The target was a cupin type-2 domain-containing protein from Desulfitibacter, possibly a single domain of it. The site spanned several strands and their neighbouring loops, mixing hydrophobic side chains with lysines and glutamates.

Target sequence: MVKTVDIKNVEWRPHPNPKCVKTYLKPLLTPADDPNLRTALMKIEPGGIIPAHTHETLEFFYFLEGEGIMTKGKVEEKAVPGQGVNVPLGITHGLKNETLYDLVFLSCFAPGNK

Starting antibody Fv, heavy and light variable domains: VH: EVQLVESGGGLIQPGGSLRLSCAASGLNFSLYKMSWVRQAPGKGLEWVSVIGADGRTLYADSVKGRFTISRDNSKNTLYLQMNSLRAEDTAVYYCARLFTLNYSWGQGTLVTVSS VL: DIQMTQSPSSLSASVGDRVTITCQASQDISFLVNWYQQKPGKAPKLLIYDSTNLETGVPSRFSGSGSGTDFTFTISSLQPEDIATYYCQQRWNFPLTFGQGTRLEIK

Co-folded model of the target and the binder:
């Protein structure tokens, strides 16, 4: 079945990982829809953080609004609108908002049921 | 090693102006929000202002309209322009990173406002 | 604004004692509390970040706990070099606010 999600009809909810700070998401494609891919619109408010971590899924982020700092292994780089970033399996990564406005990005995880 | 070094403090009369500087080294300065925090003699710590990596600013109500925070990323330097100084602004002023797991403080610069 | 109410305001204890300092936030701030040590004439030094995490190079006798509104800082066995004023600080929202401080002395 073709699915359309209008983000105006989806509420922001806190990131389920309790270590995340001021991080919210709107689910788009969920594991109930498809086990192969999970997607969400993400928001990190000023001073918020997704702590550096590793995990066993492929991740892709596409930045839409604001600026962030992406940790890629030992390196920190600015993330800006229009950039897409892939995170291979086992690579330490994190994201933080060192600005005074919201950072908004699309997140994609494969497989989605992990 | 991250180092933050404040300068520009001194003695000034009420109503005067003073500009503080903070030279930063050992970090990619342009990526981080930076704050000023002050401590009046014998008193606790009071946050004064922050400037984000995006250049946006916020101020404590006690200094809003009188103080201006700014940064020059090409010089790795944070500034605090203080106008219309009052006796209650007398304090040691610290340059600090206070956010998102990268915490650093300078050693402070003393500002004394008295007749 | 978020108020941080720190207790006690001063404390005297013997070397080897367990010392406990508390902070209460005026609203839920999750785990976003830091603890600083400040010695006379020096800048504050971060000891504990985000309630429970020990900063690099800080001795293991220092610890923190709590979430929501109630936070605790503990020195498990007081040492002479621990004479200082201790501050909690919330980083949930601006303006950033500190507890009023706890002055620790050794008998």
């Amino acid at each position: 079945m073709v699915k359309t999600v209008d983000i105006k009809n989806v509420e922001w909810r806190p990131h389920p990982n309790p270590k995340c700070v001021k991080t919210y998401l709107k689910p788009l494609l969920t594991p109930a829809d498809d086990p192969n891919l999970r997607t969400a619109l993400m928001k990190i408010e000023p001073g918020g953080i997704i702590p550096a971590h590793t995990h066993e899924t492929l991740e892709f982020f596409y930045f839409l609004e604001g600026e962030g700092i992406m940790t890629k292994g030992k390196v920190e780089e600015k993330a800006v609108p229009g950039q897409g970033v892939n995170v291979p399996l086992g690579i330490t990564h994190g994201l933080k908002n060192e600005t005074l406005y919201d950072l908004v990005f699309l997140s994609c995880f494969a497989p989605g049921n992990k | 090693e991250v180092q933050l070094v404040e300068s520009g403090g001194g003695l000034i009369q009420p109503g005067g102006s003073l500009r503080l500087s903070c030279a930063a080294s050992g970090l990619n300065f342009s990526l981080y929000k930076m704050s000023w925090v002050r401590q009046a003699p014998g008193k606790g710590l009071e946050w004064v202002s922050v400037i984000g990596a995006d250049g946006r600013t916020l101020y404590a109500d006690s200094v809003k309209g009188r103080f201006t925070i700014s940064r020059d990323n090409s010089k790795n330097t944070l500034y605090l322009q203080m106008n219309s100084l009052r006796a209650e602004d007398t304090a040691v002023y610290y340059c600090a990173r206070l956010f998102t797991l990268n915490y650093s403080w300078g050693q402070g610069t003393l500002v004394t406002v008295s007749s | 604004d978020i108020q941080m109410t720190q207790s006690p305001s001063s404390l005297s204890a013997s070397v080897g004692d367990r010392v406990t300092i508390t902070c209460q936030a005026s609203q839920d701030i999750s785990f976003l509390v830091n603890w600083y040590q400040q010695k006379p004439g020096k800048a504050p030094k971060l000891l504990i970040y985000d309630s429970t995490n020990l900063e690099t190079g800080v001795p293991s006798r220092f610890s923190g706990s709590g979430s929501g509104t109630d936070f605790t800082f503990t020195i498990s066995s007081l040492q002479p070099e621990d004479i200082a004023t201790y501050y909690c600080q919330q980083r949930w929202n601006f303006p950033l606010t500190f507890g009023q401080g706890t002055r620790l002395e050794i008998k």

Residues were numbered sequentially along each chain. All contacts and outcomes came from scoring the interfaces of computationally predicted structures, and none was measured. Each round was compared with the parent sequence, the best design up to that point.

## Round 1: heavy Tyr32

Heavy p.Tyr32Val reduced predicted binding. In CDR-H1, the tyrosine had rested against target Ile69 and Glu98 and hydrogen-bonded to target Glu76. The valine variant could not be placed reliably, perhaps because a short, nonpolar side chain could not supply that polar contact.

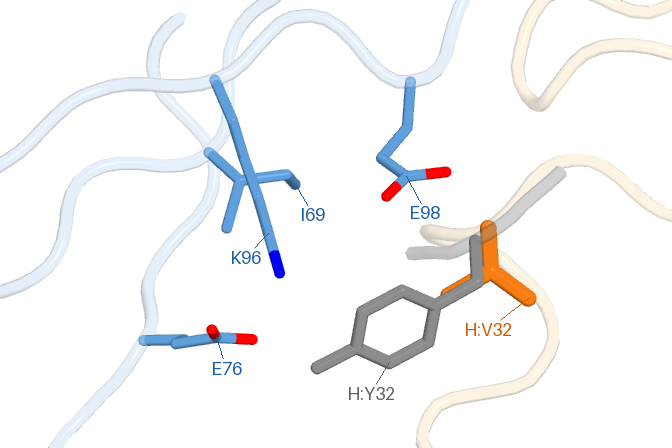
Heavy p.Tyr32Val, with the old side chain gray, the new one orange, and target Ile69, Glu76, Lys96 and Glu98 blue. In every panel, a dashed line is a polar contact in that particular model; the discussion ignores those that don't recur across predictions.

## Round 2: heavy Leu101

Heavy p.Leu101Glu improved predicted binding and entered the parent sequence. Neither side chain at this CDR-H3 position held a consistent contact with the target, so the contacts did not explain the gain.

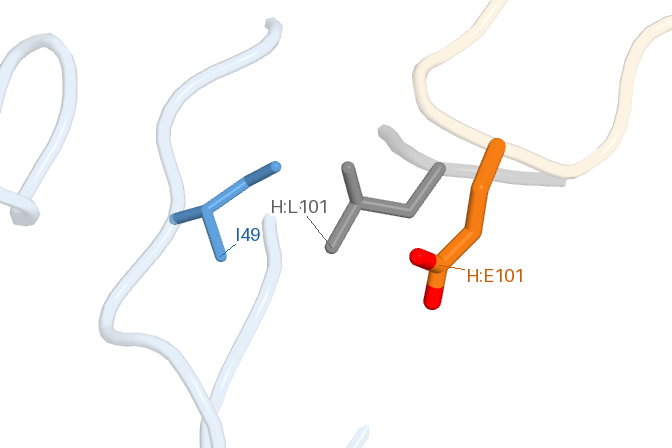
Heavy p.Leu101Glu with target Ile49.

## Round 3: heavy Arg56 and Asn102, light Phe94

Heavy p.Arg56Phe + heavy p.Asn102Gln + light p.Phe94Thr was far inferior by the score. Heavy Arg56 (CDR-H2) had lain against target Leu100 and Tyr101, light Phe94 (CDR-L3) had met the same leucine, and heavy Asn102 (CDR-H3) had grazed target Lys96. No dependable binding geometry emerged. Disruption around the leucine was plausible, but no single replacement could be blamed.

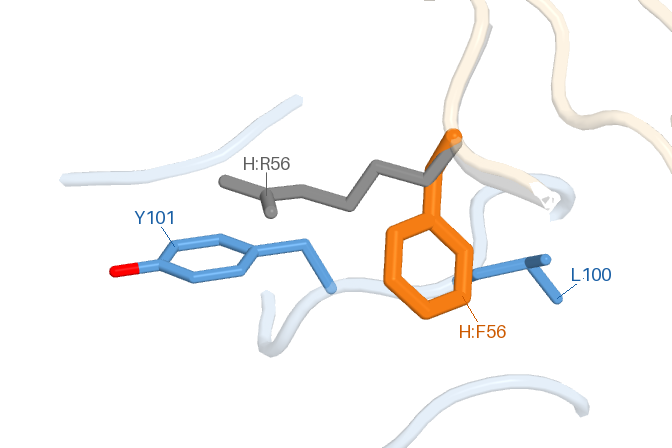
Heavy p.Arg56Phe laid onto the earlier design's pose, with target Leu100 and Tyr101.

## Round 4: heavy Tyr32

With heavy p.Tyr32Lys, predicted binding was essentially unchanged, and the parent sequence stayed. Lysine traded the tyrosine's packing and hydrogen bond for a salt bridge to target Glu76, while sitting near the like charge of target Lys96.

Elsewhere, heavy Asn28 gained a hydrogen bond to target Glu76, heavy Glu101 paired with target Lys96 but approached the negative Glu76, and heavy Phe99 lost contact with target Gly47. Gains and costs apparently cancelled.

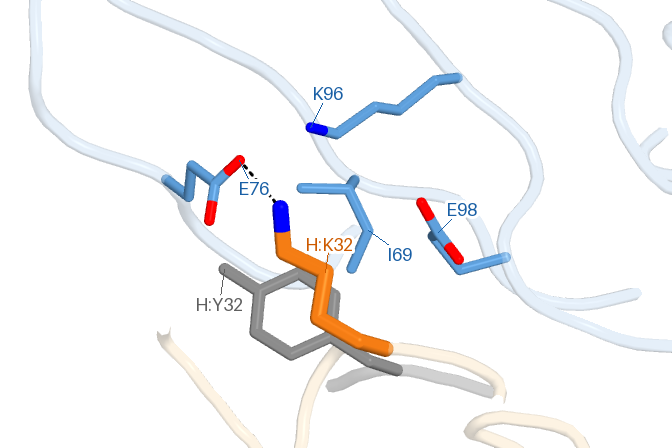
Heavy p.Tyr32Lys with target Ile69, Glu76, Lys96 and Glu98.

## Round 5: heavy Thr100

Heavy p.Thr100Leu was predicted to diminish binding sharply and was dropped. This CDR-H3 threonine had sat against target Ile49, whereas the variant's position on the target was uncertain. Leucine may have been too bulky, or the threonine hydroxyl may have mattered.

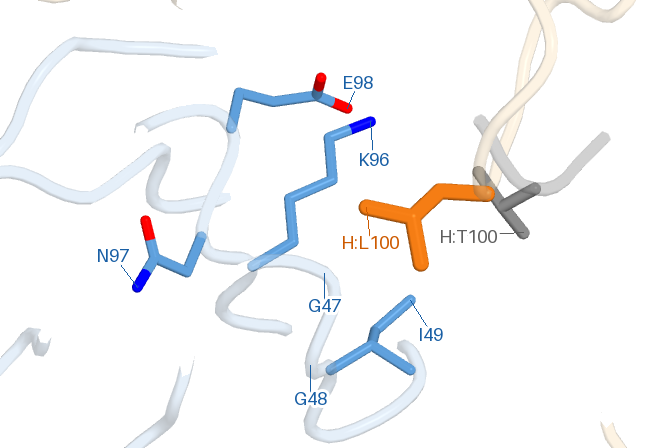
Heavy p.Thr100Leu with target Gly47, Gly48, Ile49, Lys96, Asn97 and Glu98.

## Round 6: heavy Phe99

The replacement heavy p.Phe99Arg was expected to reduce affinity and was not kept. The CDR-H3 phenylalanine had contacted target Gly47 and Glu98. Arginine lay against target Lys96 and Glu98 and formed a salt bridge with the latter. Heavy Glu101 also gained a bridge to target Lys96, while heavy Tyr32 lost its contact with target Ile69. Lost packing and repulsion between the arginine and that lysine may have outweighed the new ion pairs.

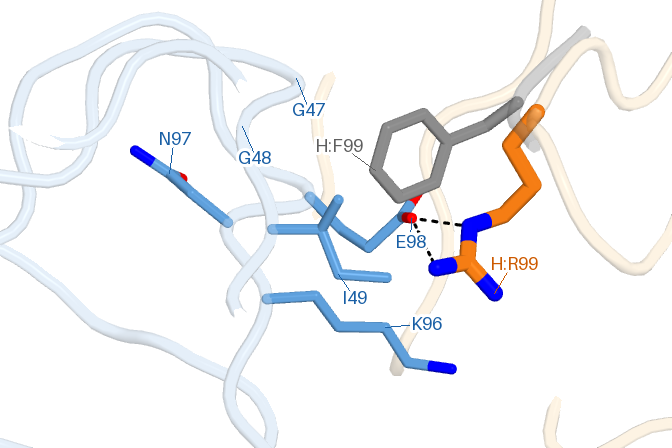
Heavy p.Phe99Arg with target Gly47, Gly48, Ile49, Lys96, Asn97 and Glu98.

## Round 7: heavy Arg56

Heavy p.Arg56Trp greatly reduced predicted binding, so arginine stayed. Its contacts with target Leu100 and Tyr101 gave way to a complex that could not be modelled with confidence. Together with round 3, this suggested that a rigid aromatic ring was a poor substitute for the flexible, charged side chain, although only tryptophan was tested alone.

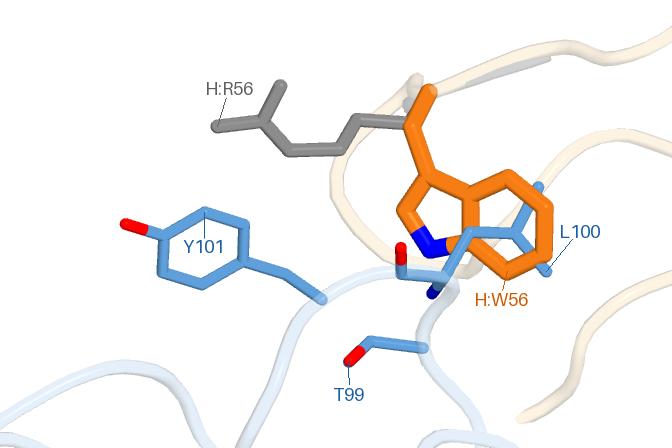
Heavy p.Arg56Trp superimposed on the earlier design's pose, with target Thr99, Leu100 and Tyr101.

## Round 8: heavy Tyr32, light Leu32

The pair heavy p.Tyr32Val + light p.Leu32Ala proved far inferior by the score and was discarded. It removed both the tyrosine that met target Ile69, Glu76 and Glu98 and the CDR-L1 leucine that touched target Val21, leaving no reliable placement. Valine had already been unfavourable in round 1. Shortening the leucine may have added to the loss, but the two rounds had different parent sequences.

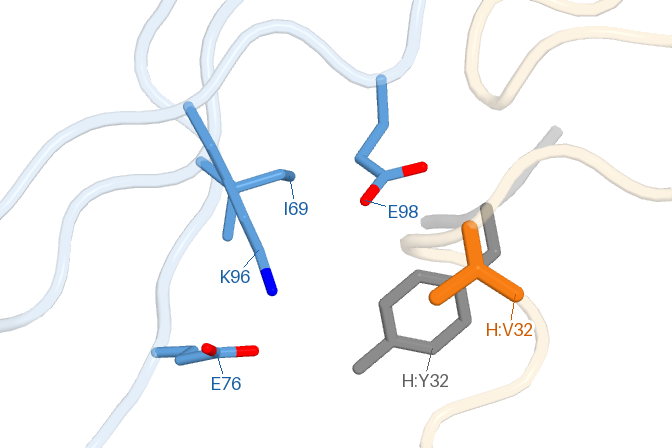
Heavy p.Tyr32Val with target Ile69, Glu76, Lys96 and Glu98.

## Round 9: heavy Tyr32, light Ser30

Heavy p.Tyr32Lys + light p.Ser30Arg was predicted to boost binding, and both were carried forward. Heavy Lys32 again exchanged the tyrosine's contacts for a salt bridge to target Glu76, and heavy Glu101 paired with target Lys96, each also lying near a like charge.

In CDR-L1, serine had made no lasting contact, but arginine hydrogen-bonded to the backbone of target Pro18 and Cys20. Because the lysine alone had been neutral on the same parent sequence, the gain pointed to light Arg30, whose long side chain was well suited to reaching backbone carbonyls.

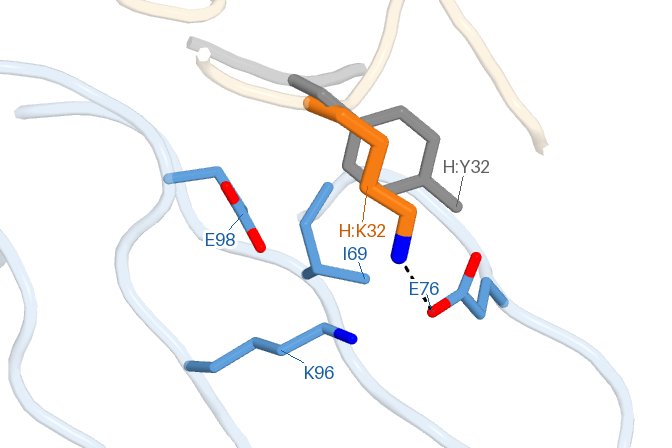
Heavy p.Tyr32Lys with target Ile69, Glu76, Lys96 and Glu98.

## Round 10: light Phe94

Light p.Phe94Tyr was expected to enhance affinity and joined the parent sequence. Both rings leaned on target Leu100, and heavy Phe99 gained contact with target Ile49. The added hydroxyl showed no hydrogen bond to the target, so the benefit may have been indirect.

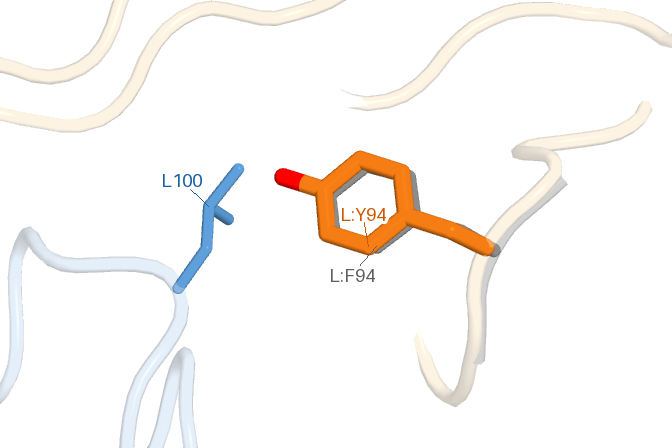
Light p.Phe94Tyr with target Leu100.

## Round 11: light Thr52

Light p.Thr52Ser left predicted binding about the same and was not adopted. Neither residue at this CDR-L2 position engaged the target steadily, consistent with the loss of a methyl group mattering little.

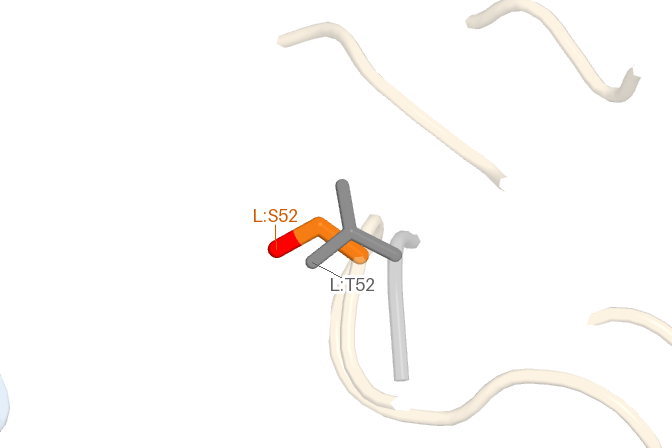
Light p.Thr52Ser, with no target residue near enough to be drawn.

## Round 12: heavy Leu58

Heavy p.Leu58Gln was comparable by the score, and the parent sequence was retained. The CDR-H2 leucine had pressed against target Leu100, which glutamine only brushed. That particular hydrophobic contact therefore seemed dispensable.

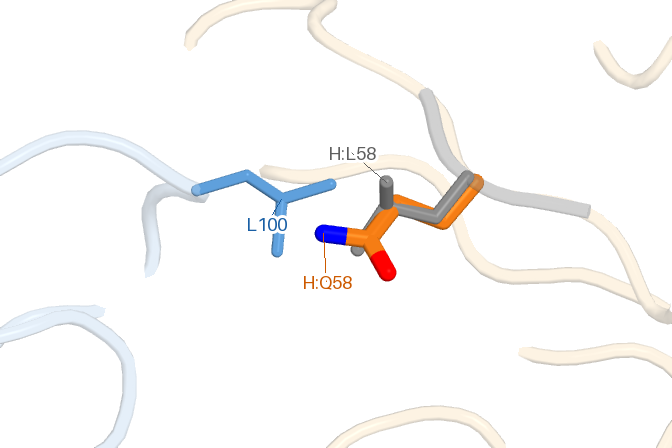
Heavy p.Leu58Gln with target Leu100.

## Round 13: heavy Lys32, Lys33 and Leu58

With heavy p.Lys32Tyr + heavy p.Lys33Ala + heavy p.Leu58Gln, predicted binding was improved, and all three were kept. Heavy Tyr32 regained its packing against target Ile69 and Glu98, and a hydrogen bond to target Glu76 replaced the salt bridge. Heavy Ala33 lost the lysine's packing against target Glu98 but still bonded to it through its own backbone. Heavy Gln58 again only skimmed target Leu100.

Heavy Phe99 left target Ile49 and gained Pro46, Thr99 and Leu100, while heavy Arg97 lost a salt bridge to target Glu98. The smaller alanine may have made room for the ring, but its contribution was not isolated.

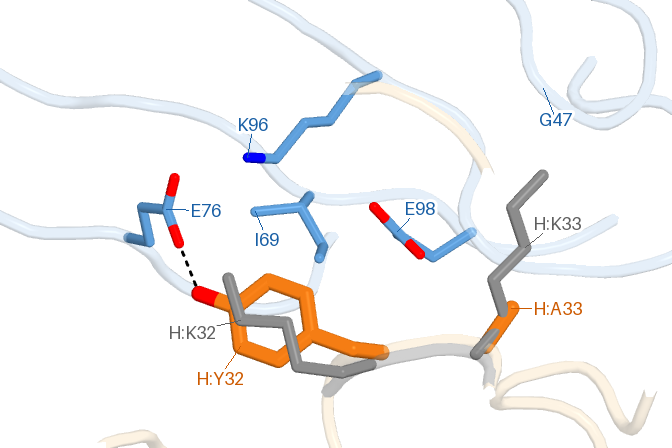
Heavy p.Lys32Tyr + heavy p.Lys33Ala with target Gly47, Ile69, Glu76, Lys96 and Glu98.

## Round 14: heavy Leu31

Heavy p.Leu31His made no clear difference to predicted binding and was set aside. Histidine preserved the CDR-H1 leucine's contacts with target Ile69 and Lys78 and added Glu76. Heavy Glu101 met target Ile49 and no longer lay near target Glu76, but heavy Tyr32 lost target Ile69, in what appeared to be an even exchange.

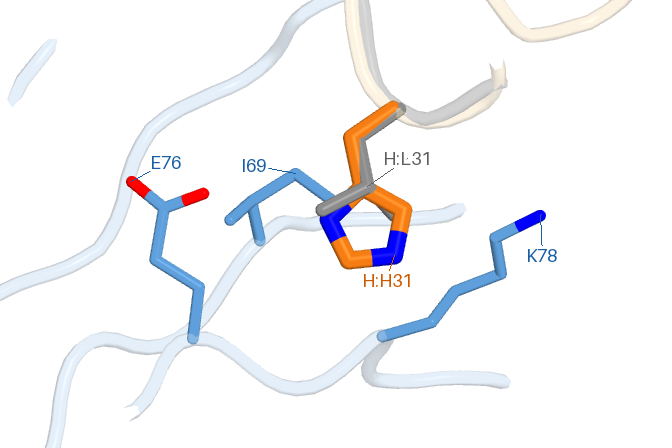
Heavy p.Leu31His with target Ile69, Glu76 and Lys78.

## Round 15: heavy Phe99

After heavy p.Phe99Glu, predicted binding was roughly unchanged, and phenylalanine stayed. The ring had covered target Pro46, Gly47 and Asn97 through Leu100, whereas glutamate scarcely reached target Gly47 and Glu98.

Other shifts may have compensated: light Leu32 met target Lys22, light Arg91 hydrogen-bonded to the target Gly47 backbone, and light Tyr94 regained target Leu100. Heavy Arg97 was also no longer close to target Lys96, although light Asn93 lost its hydrogen bond to target Lys22.

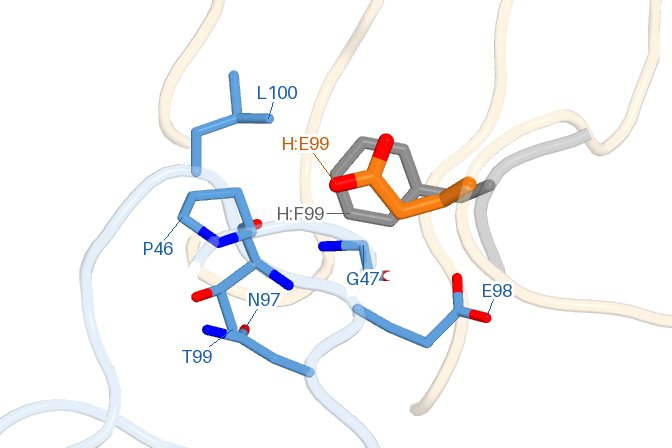
Heavy p.Phe99Glu with target Pro46, Gly47, Asn97, Glu98, Thr99 and Leu100.

## The resulting design

The best design came from round 13 and was far superior to the start by the score, with a confidently predicted interface. It carried heavy p.Lys33Ala + p.Leu58Gln + p.Leu101Glu and light p.Ser30Arg + p.Phe94Tyr.

Final sequence: VH: EVQLVESGGGLIQPGGSLRLSCAASGLNFSLYAMSWVRQAPGKGLEWVSVIGADGRTQYADSVKGRFTISRDNSKNTLYLQMNSLRAEDTAVYYCARLFTENYSWGQGTLVTVSS VL: DIQMTQSPSSLSASVGDRVTITCQASQDIRFLVNWYQQKPGKAPKLLIYDSTNLETGVPSRFSGSGSGTDFTFTISSLQPEDIATYYCQQRWNYPLTFGQGTRLEIK

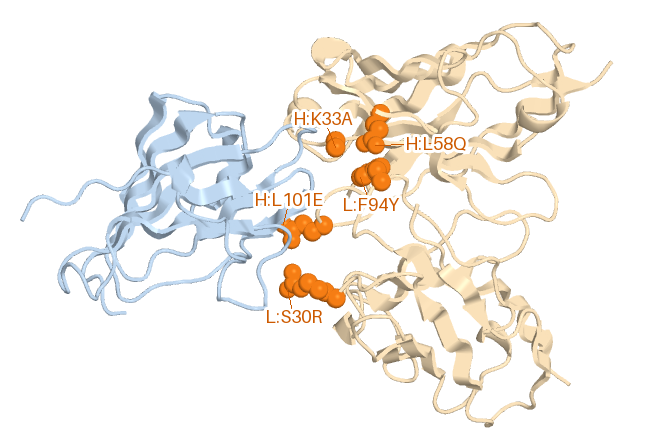
The whole final complex, with the target pale blue, the binder pale orange and side chains that differ from the start as orange spheres.

## What the predictions favoured

The modelled interface centred on target Glu98 through Tyr101. Heavy Ala33, Ala53 and Asp54 held this loop through hydrogen bonds involving backbone atoms, while heavy Val50, Arg56 and Phe99 supplied packing. The predictions favoured arginine at heavy 56 and the small, polar threonine at heavy 100, which hydrogen-bonded to target Glu98 in the final model.

Heavy 32 seemed to need a long side chain with a polar tip for target Glu76, as tyrosine and lysine both offered. Glutamate was preferred to leucine at heavy 101 and ultimately paired with target Lys96. On the light chain, the predictions favoured tyrosine at 94 and an arginine at 30 that reached the target backbone, alongside light Phe31 and Leu32 on target Val21 and light Trp92 and Asn93 on target Lys22.

The replacements to avoid were valine at heavy 32, a bulky aromatic at heavy 56, leucine at heavy 100 and arginine at heavy 99, where glutamate was tolerated. Smaller residues at light 32 and 94 were suspect only as parts of combinations. Heavy 31 and 58 accepted polar residues, and extra salt bridges alone did not ensure better predicted binding.